Student: The target is an archaeal dephospho-CoA kinase, with this sequence: MIITVTGKAGNGKSTVSKILKANLMNANVIRPDIIGIRLLSEPDLRKKLARAFGRQIIVKGKISRRRLANAAFKSKNSLSKLNSISHPAMIQRILNRARRNKISIIDAALFKELKLDRISDVVVLVKAKDEAVRKRLSKSFFRRRKFQSEPKRPDFIIHNNSSLSALNKDVKSVAIAIRKMQGMKQIKLA
The starting minibinder is: MLEEELDEAMEAYEKGDPNAIKMLLDVFSKFIDNPEDFADFLESLDDQAFFQLMQLAEQVYEEDEE

Computed backbone of the complex, before any changes:
Amino acid sequence: MIITVTGKAGNGKSTVSKILKANLMNANVIRPDIIGIRLLSEPDLRKKLARAFGRQIIVKGKISRRRLANAAFKSKNSLSKLNSISHPAMIQRILNRARRNKISIIDAALFKELKLDRISDVVVLVKAKDEAVRKRLSKSFFRRRKFQSEPKRPDFIIHNNSSLSALNKDVKSVAIAIRKMQGMKQIKLA
Amino acid sequence: MLEEELDEAMEAYEKGDPNAIKMLLDVFSKFIDNPEDFADFLESLDDQAFFQLMQLAEQVYEEDEE
Repeated sequence: MIITVTGKAGNGKSTVSKILKANLMNANVIRPDIIGIRLLSEPDLRKKLARAFGRQIIVKGKISRRRLANAAFKSKNSLSKLNSISHPAMIQRILNRARRNKISIIDAALFKELKLDRISDVVVLVKAKDEAVRKRLSKSFFRRRKFQSEPKRPDFIIHNNSSLSALNKDVKSVAIAIRKMQGMKQIKLA
Repeated sequence: MLEEELDEAMEAYEKGDPNAIKMLLDVFSKFIDNPEDFADFLESLDDQAFFQLMQLAEQVYEEDEE
């Protein structure tokens, strides 16, 4: 079972993910932002990108981000080609981590960008009022959070606008509901 | 400089400014024309941030075609 916890930067996704993990048996948290930090270091991805954009993007055995970007920005088709190669590589890393546990919690701001709707069994949207988030984030990061897409039809919405105790209670209720869904899925398997 | 121009263009896009697509295209063209001027910025990104920029660029080009 894959649970995606999503929401804009500063809404409290990591806190919700931690509470969910504590209330679900045999669960792990997967953070695409950590997994993605060194995605270009993957040998298979480097080979695919070099095949697609030419060996000149490789400098001293590593992807030159500058050269790769210059090749990709030439057209929409070049950008689409880059993204069609890189997105499956990220998803494969997420899925490889998810095989280790019965429940995997994906803590991700980039729901649409990573196409997490395609792999998520449960989507939890964490919302917070802009005033509360503004106190948590710098002005520059607050401006950028608008471009972080939200799912249109989450299975659960958690409002993180009050105390940690209130948040904990709400997340525990979501964990109970998820356990019921997990039991129903196992009964349906042939 | 590029970060400031990108931040300004992204803010315009957020506001629905009709010039925002052109501003973003101008930023991307400056990168294409003068890649060494932006090498430090691009190397400062982690790989996820880099791919997020690539996805934004694809979206901007798609909207410009419409």
Where do they meet?

Tutor: The binder's fourth helix lies along target residues including Ile37, Arg65, Phe73, Leu79 and Leu110. Its middle helices reach the target's Arg66 and Phe73, and its first meets Phe147. All structures and binding effects here come from computation, not measurement. Each candidate is compared with the parent sequence, the best so far.

Student: What about glutamine in place of Glu14, glutamate in place of Asp46 and proline in place of Gln55?

Tutor: A large predicted loss, with no reliable pose. Gln55 hydrogen-bonds to the backbone of the target's Glu113. Proline could remove that bond and distort the fourth helix, though the changes aren't separated.

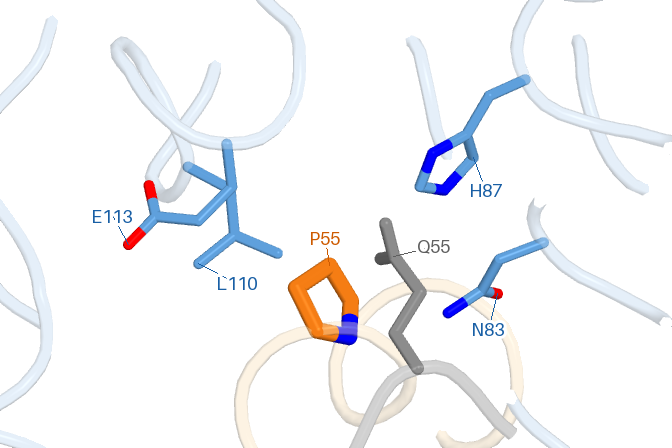
Proline in place of Gln55 near target His87 and Glu113, with the old side chain gray, the new orange and target residues blue. The close-ups each come from a single predicted structure, whose polar contacts are dashed; a bond that most other predictions lack is treated as absent in the text.

Student: Glutamate in place of Gln48, with methionine in place of Ala49?

Tutor: Predicted binding is greatly reduced, and the placement is uncertain. Gln48 lies against the target's Asp33, Gly36 and Leu110, while Ala49 has no steady contact. Added charge or added bulk could be responsible.

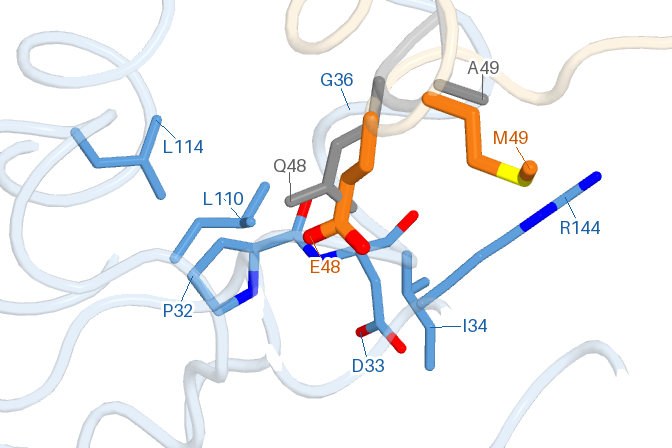
Glutamate in place of Gln48 and methionine in place of Ala49, overlaid on the earlier pose near target Asp33 and Leu110.

Student: Glutamate in place of Gln48, with proline in place of Met54?

Tutor: A predicted loss, without a dependable pose. Met54 nestles among the target's Ala69, Phe73, Leu79 and Leu82, and proline there may disrupt the helix.

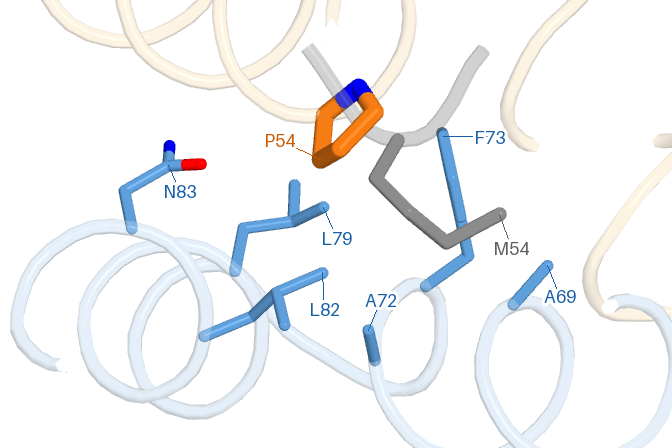
Proline in place of Met54, by target Phe73, Leu79 and Leu82.

Student: Leucine in place of Phe31 and alanine in place of Asp47?

Tutor: Predicted binding is reduced, and no pose is clear. Phe31 covers the target's Ala69 and Phe73. Asp47 bonds to the target backbone at Leu39 and Leu40 and pairs with Arg65. Both replacements are smaller and may leave gaps.

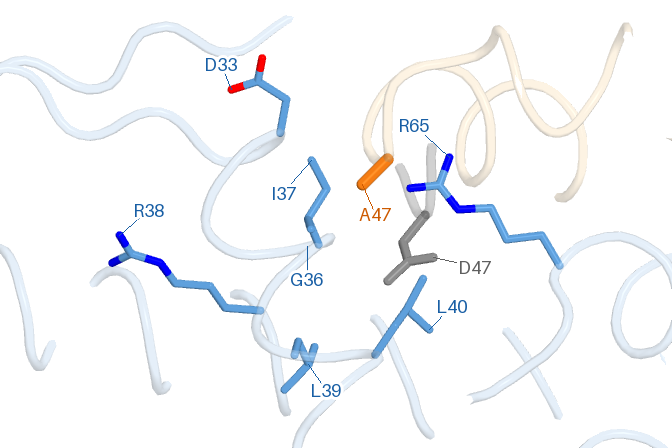
Alanine in place of Asp47, near target Leu40 and Arg65.

Student: Isoleucine in place of Leu45 and lysine in place of Glu65?

Tutor: This brings a predicted loss and an unsettled pose. Leu45's backbone bonds to the target's Arg65, and the binder's Glu65 forms a salt bridge with target Lys76, which lysine might instead repel.

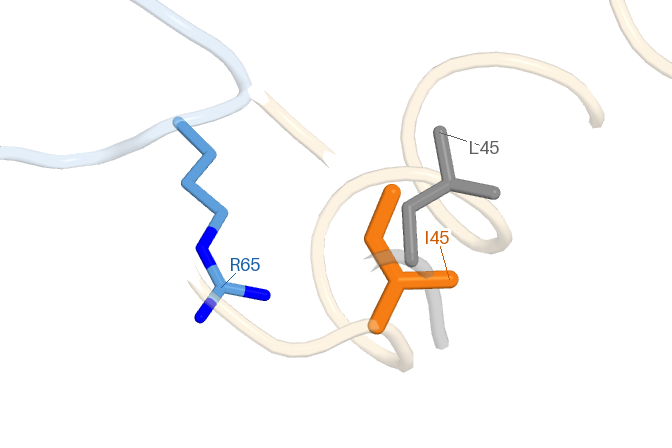
Isoleucine in place of Leu45, beside target Arg65.

Student: Tyrosine in place of both Pro35 and Glu62?

Tutor: The predicted loss is large, with no trustworthy placement. Pro35 touches the target's Arg66, and Glu62 its Lys76. Losing proline's rigidity or a negative charge near lysine could matter.

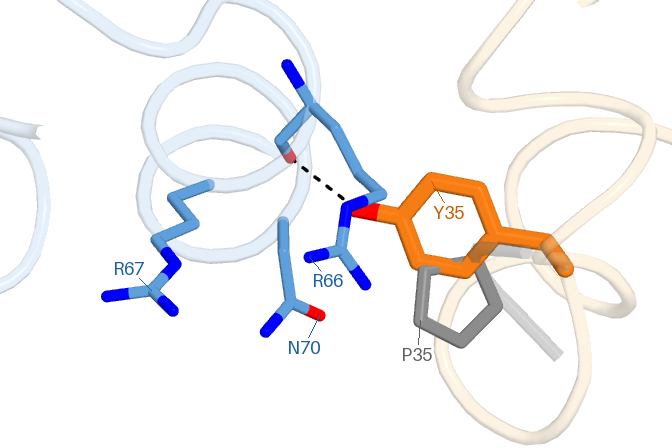
Tyrosine in place of Pro35, near target Arg66 and Asn70.

Student: Phenylalanine in place of Ile32 and methionine in place of Leu45?

Tutor: Predicted binding is sharply reduced, leaving the pose in doubt. Ile32 rests on the target's Phe73, where a ring may be too bulky. Methionine might also unsettle the binder loop that bonds to target Arg65.

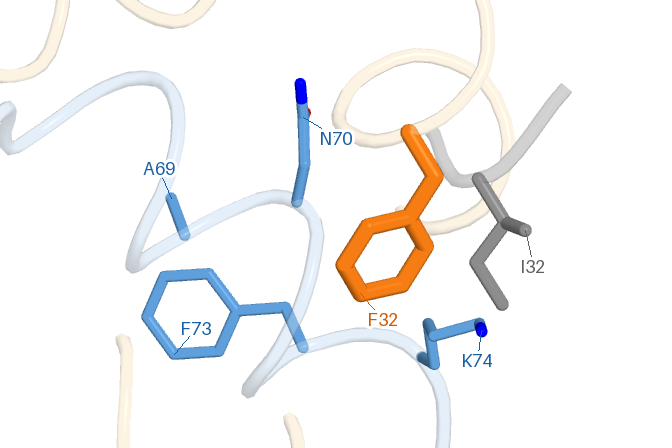
Phenylalanine in place of Ile32, by target Phe73 and Lys74.

Student: Lysine in place of both Met54 and Glu58?

Tutor: A large predicted loss, with no convincing pose. One lysine would bring charge into the greasy patch around target Leu82. The other removes Glu58's hydrogen bonds to target Ser80 and Asn83. Either could be costly.

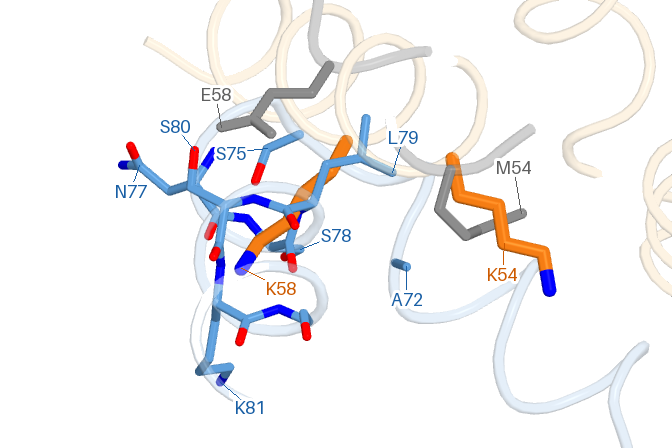
Lysine in place of Met54 and Glu58, overlaid on the earlier pose near target Ser80 and Leu82.

Student: Histidine in place of Leu45 and tyrosine in place of Phe50?

Tutor: Predicted binding is much reduced, and no firm pose emerges. Phe50 sits against the target's Arg65, Leu68 and Ala69. Every candidate replacing Leu45 has fared poorly, suggesting the loop prefers leucine, but each includes another change.

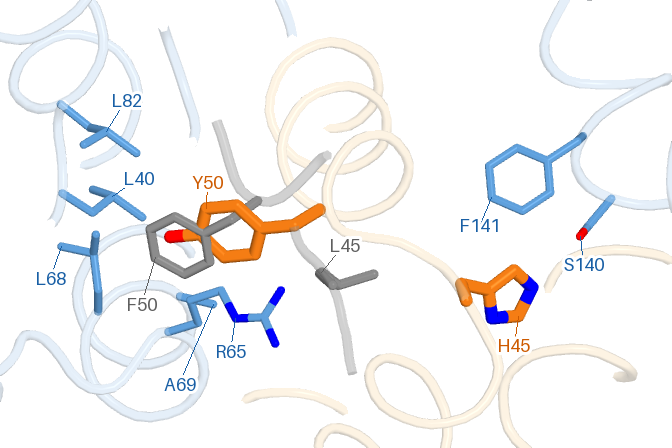
Histidine in place of Leu45 and tyrosine in place of Phe50, near target Arg65 and Ala69.

Student: Methionine in place of Asp47 and glutamate in place of Gln48?

Tutor: A predicted gain. Met47 trades aspartate's polar bonds for packing against the target's Gly36, Ile37, Leu40 and Arg65. Glu48 hydrogen-bonds to the target backbone at Ala109 and Leu110, despite the like charge of target Asp33 nearby. Glu48 also appears in two losing candidates, so its value may depend on its neighbours. Both changes enter the parent sequence.

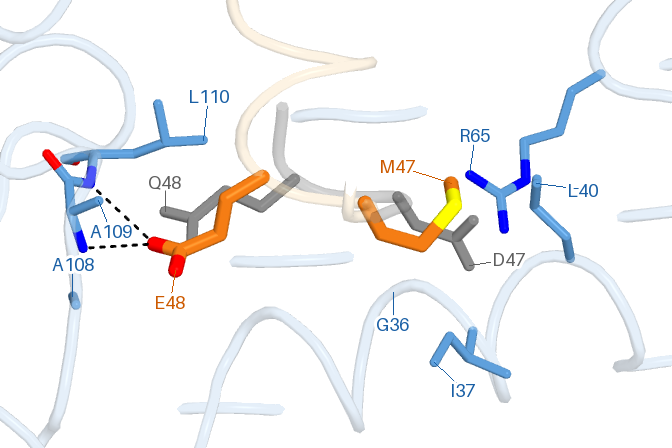
Methionine in place of Asp47 and glutamate in place of Gln48, with the old binder overlaid on the new pose, near target Ile37 and Leu110.

Student: Lysine in place of Glu3, serine in place of Glu43 and alanine in place of Met54?

Tutor: Predicted binding is essentially unchanged. Lys3 loses glutamate's bonds to the target's Ser140 and Arg144, and position 43 only grazes the target either way. Ala54 keeps target Phe73 but gives up Ala69 and Leu82, while the binder's Phe50 picks up Leu82, perhaps compensating. The parent sequence stays.

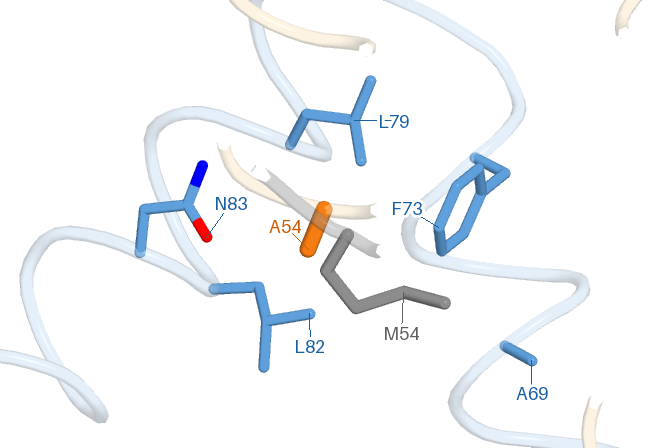
Alanine in place of Met54, near target Phe73 and Leu82.

Student: Serine in place of Gln55, alone?

Tutor: Predicted binding is improved, and serine is kept. Glutamine leans on the target's His87 and Glu113, whereas serine hydrogen-bonds to His87. The short side chain may allow a closer fit, and the binder's Asp46 gains a salt bridge with target Arg144.

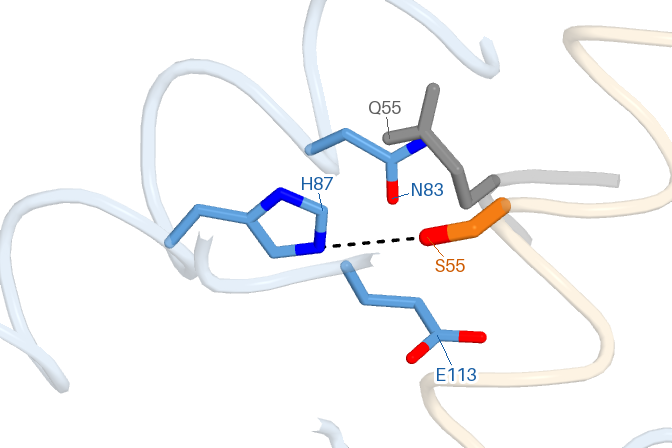
Serine in place of Gln55, by target His87 and Glu113.

Student: Phenylalanine in place of Leu6, glutamate in place of Ser44 and tyrosine in place of Phe50?

Tutor: Together they give a predicted gain and join the parent sequence. Phe6 meets the target's Phe147, as leucine does. Position 44, previously without a steady contact, makes a backbone hydrogen bond to target Arg144. Tyr50 adds hydrogen bonds to the target backbone at Arg65 and Ala69, a job suited to its hydroxyl. The credit is shared, and tyrosine's earlier loss may reflect its partner His45 or the different parent.

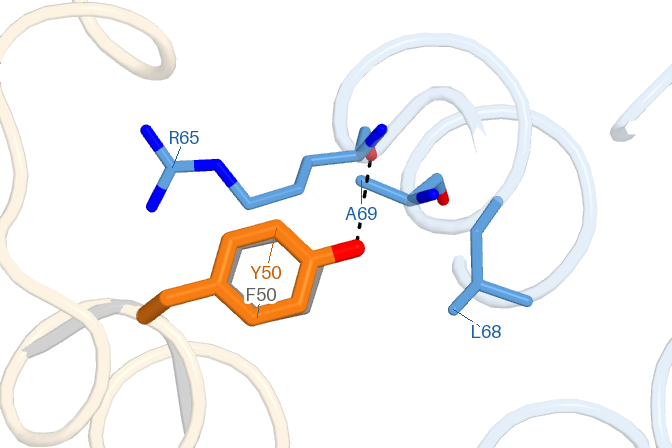
Tyrosine in place of Phe50, beside target Arg65, Leu68 and Ala69.

Student: Phenylalanine in place of Glu36 and isoleucine in place of Phe38?

Tutor: The predicted loss is large, and the pose becomes unreliable. The pair removes Glu36's salt bridge with target Arg66 and Phe38's ring against target Phe73, and either may matter.

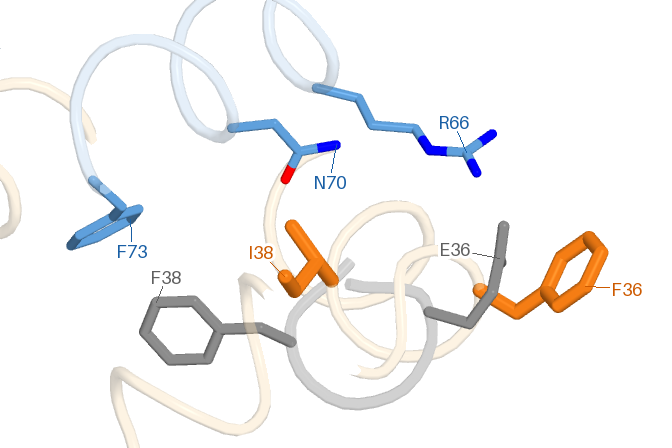
Phenylalanine in place of Glu36 and isoleucine in place of Phe38, near target Arg66 and Phe73.

Student: Methionine in place of Ala49, by itself?

Tutor: Predicted binding is greatly reduced. Alanine just brushes the target's Arg144 and Phe147, while methionine reaches Phe141 and Gln148. However, the binder's Glu36 and Glu44 lose their bonds to target Arg66 and Arg144. The bulk probably shifts the binder, which could also explain the earlier loss with Met49.

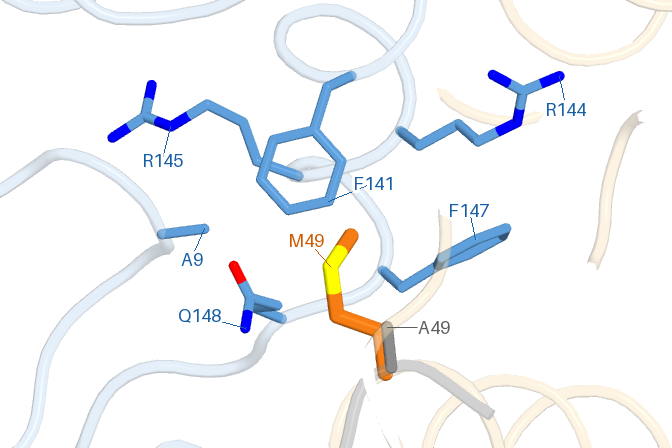
Methionine in place of Ala49, among target Phe141, Arg144 and Gln148.

Student: Valine in place of Phe28 and glutamine in place of Glu58?

Tutor: A large predicted loss, with no secure placement. Valine may be too short to reach target Phe73 as Phe28 does, and neutral glutamine may bond less well to target Ser80 and Asn83.

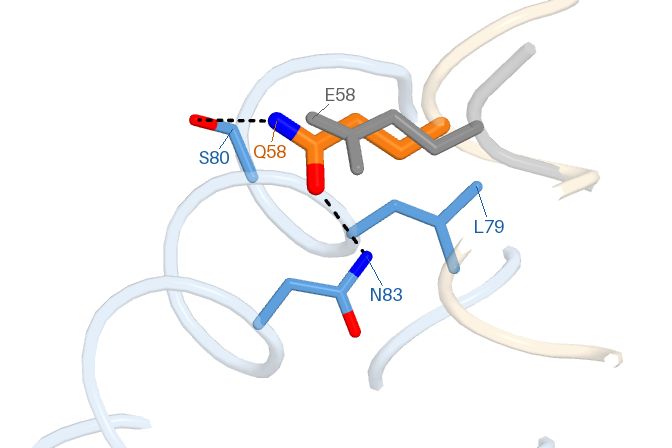
Glutamine in place of Glu58, by target Ser80 and Asn83.

Student: Isoleucine in place of Glu3 and valine in place of Ile32?

Tutor: Predicted binding is improved, and both are carried forward. Ile3 packs against the target's Arg143 instead of forming a salt bridge. Val32 keeps target Phe73, adds Lys74 and makes a backbone hydrogen bond to Asn70. A smaller residue may sit closer here, consistent with phenylalanine's earlier loss, though neither change is isolated.

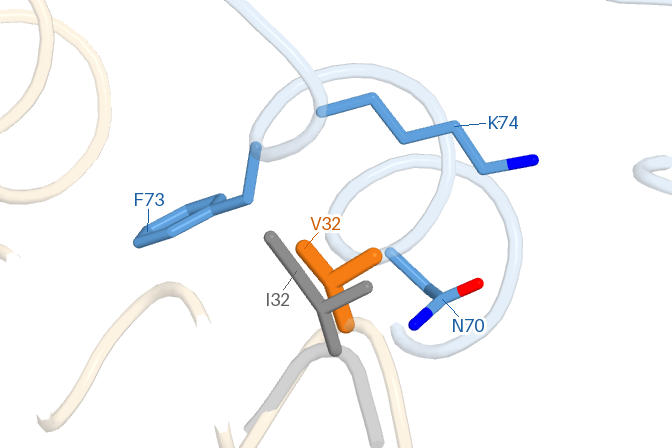
Valine in place of Ile32, near target Asn70, Phe73 and Lys74.

Student: Lysine in place of Glu48?

Tutor: The result is a large predicted loss. Lysine touches only the target's Asp33, abandoning the backbone bonds to Ala109 and Leu110. Those backbone groups apparently want a hydrogen-bond acceptor, and an opposite charge beside Asp33 doesn't compensate.

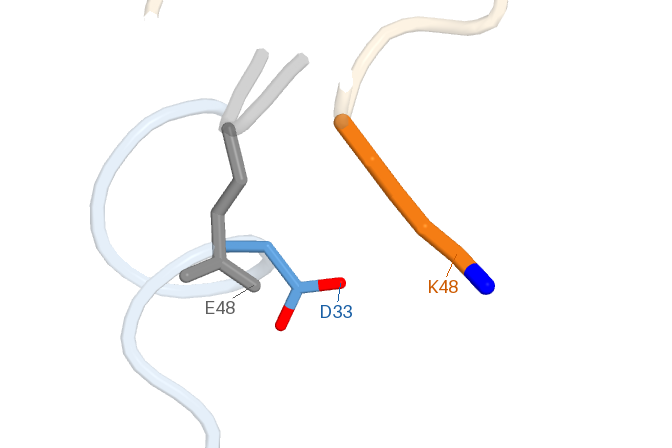
Lysine in place of Glu48, with the old binder overlaid on the new pose, near target Asp33.

Student: Which design is best overall?

Tutor: The one carrying Ile3, Phe6, Val32, Glu44, Met47, Glu48, Tyr50 and Ser55. Its modelled interface is confident, with a large predicted gain over the start.
Its sequence is: MLIEEFDEAMEAYEKGDPNAIKMLLDVFSKFVDNPEDFADFLEELDMEAYFQLMSLAEQVYEEDEE

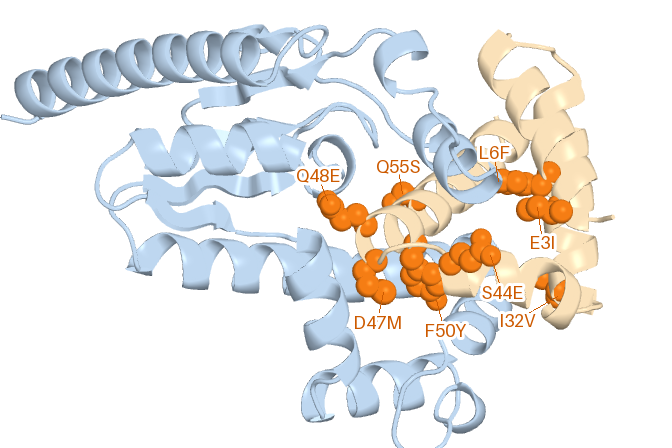
The final complex, with the target pale blue, the binder pale orange and changed side chains as orange spheres.

Student: So what does this target want from a binder?

Tutor: The predictions favor a fourth helix combining nonpolar packing with well-placed hydrogen bonds: Met47 against target Ile37 and Leu40, Glu48 and Tyr50 bonding to target backbone, and a small Ser55 at target His87. Single changes support Glu48 over lysine, Ser55 over glutamine and Ala49 over methionine; the rest is less certain.

They also favor nonpolar binder residues around target Phe73, at 28, 31, 32 and 54, and around target Phe147, at 6 and 10. Glutamates at binder positions 36, 58 and 65 suit target Arg66, Ser80 and Lys76, respectively. They disfavor proline within the fourth helix, bulk at 49 and lysine at 48, and more tentatively a ring at 32, charge at 54 or replacing Leu45.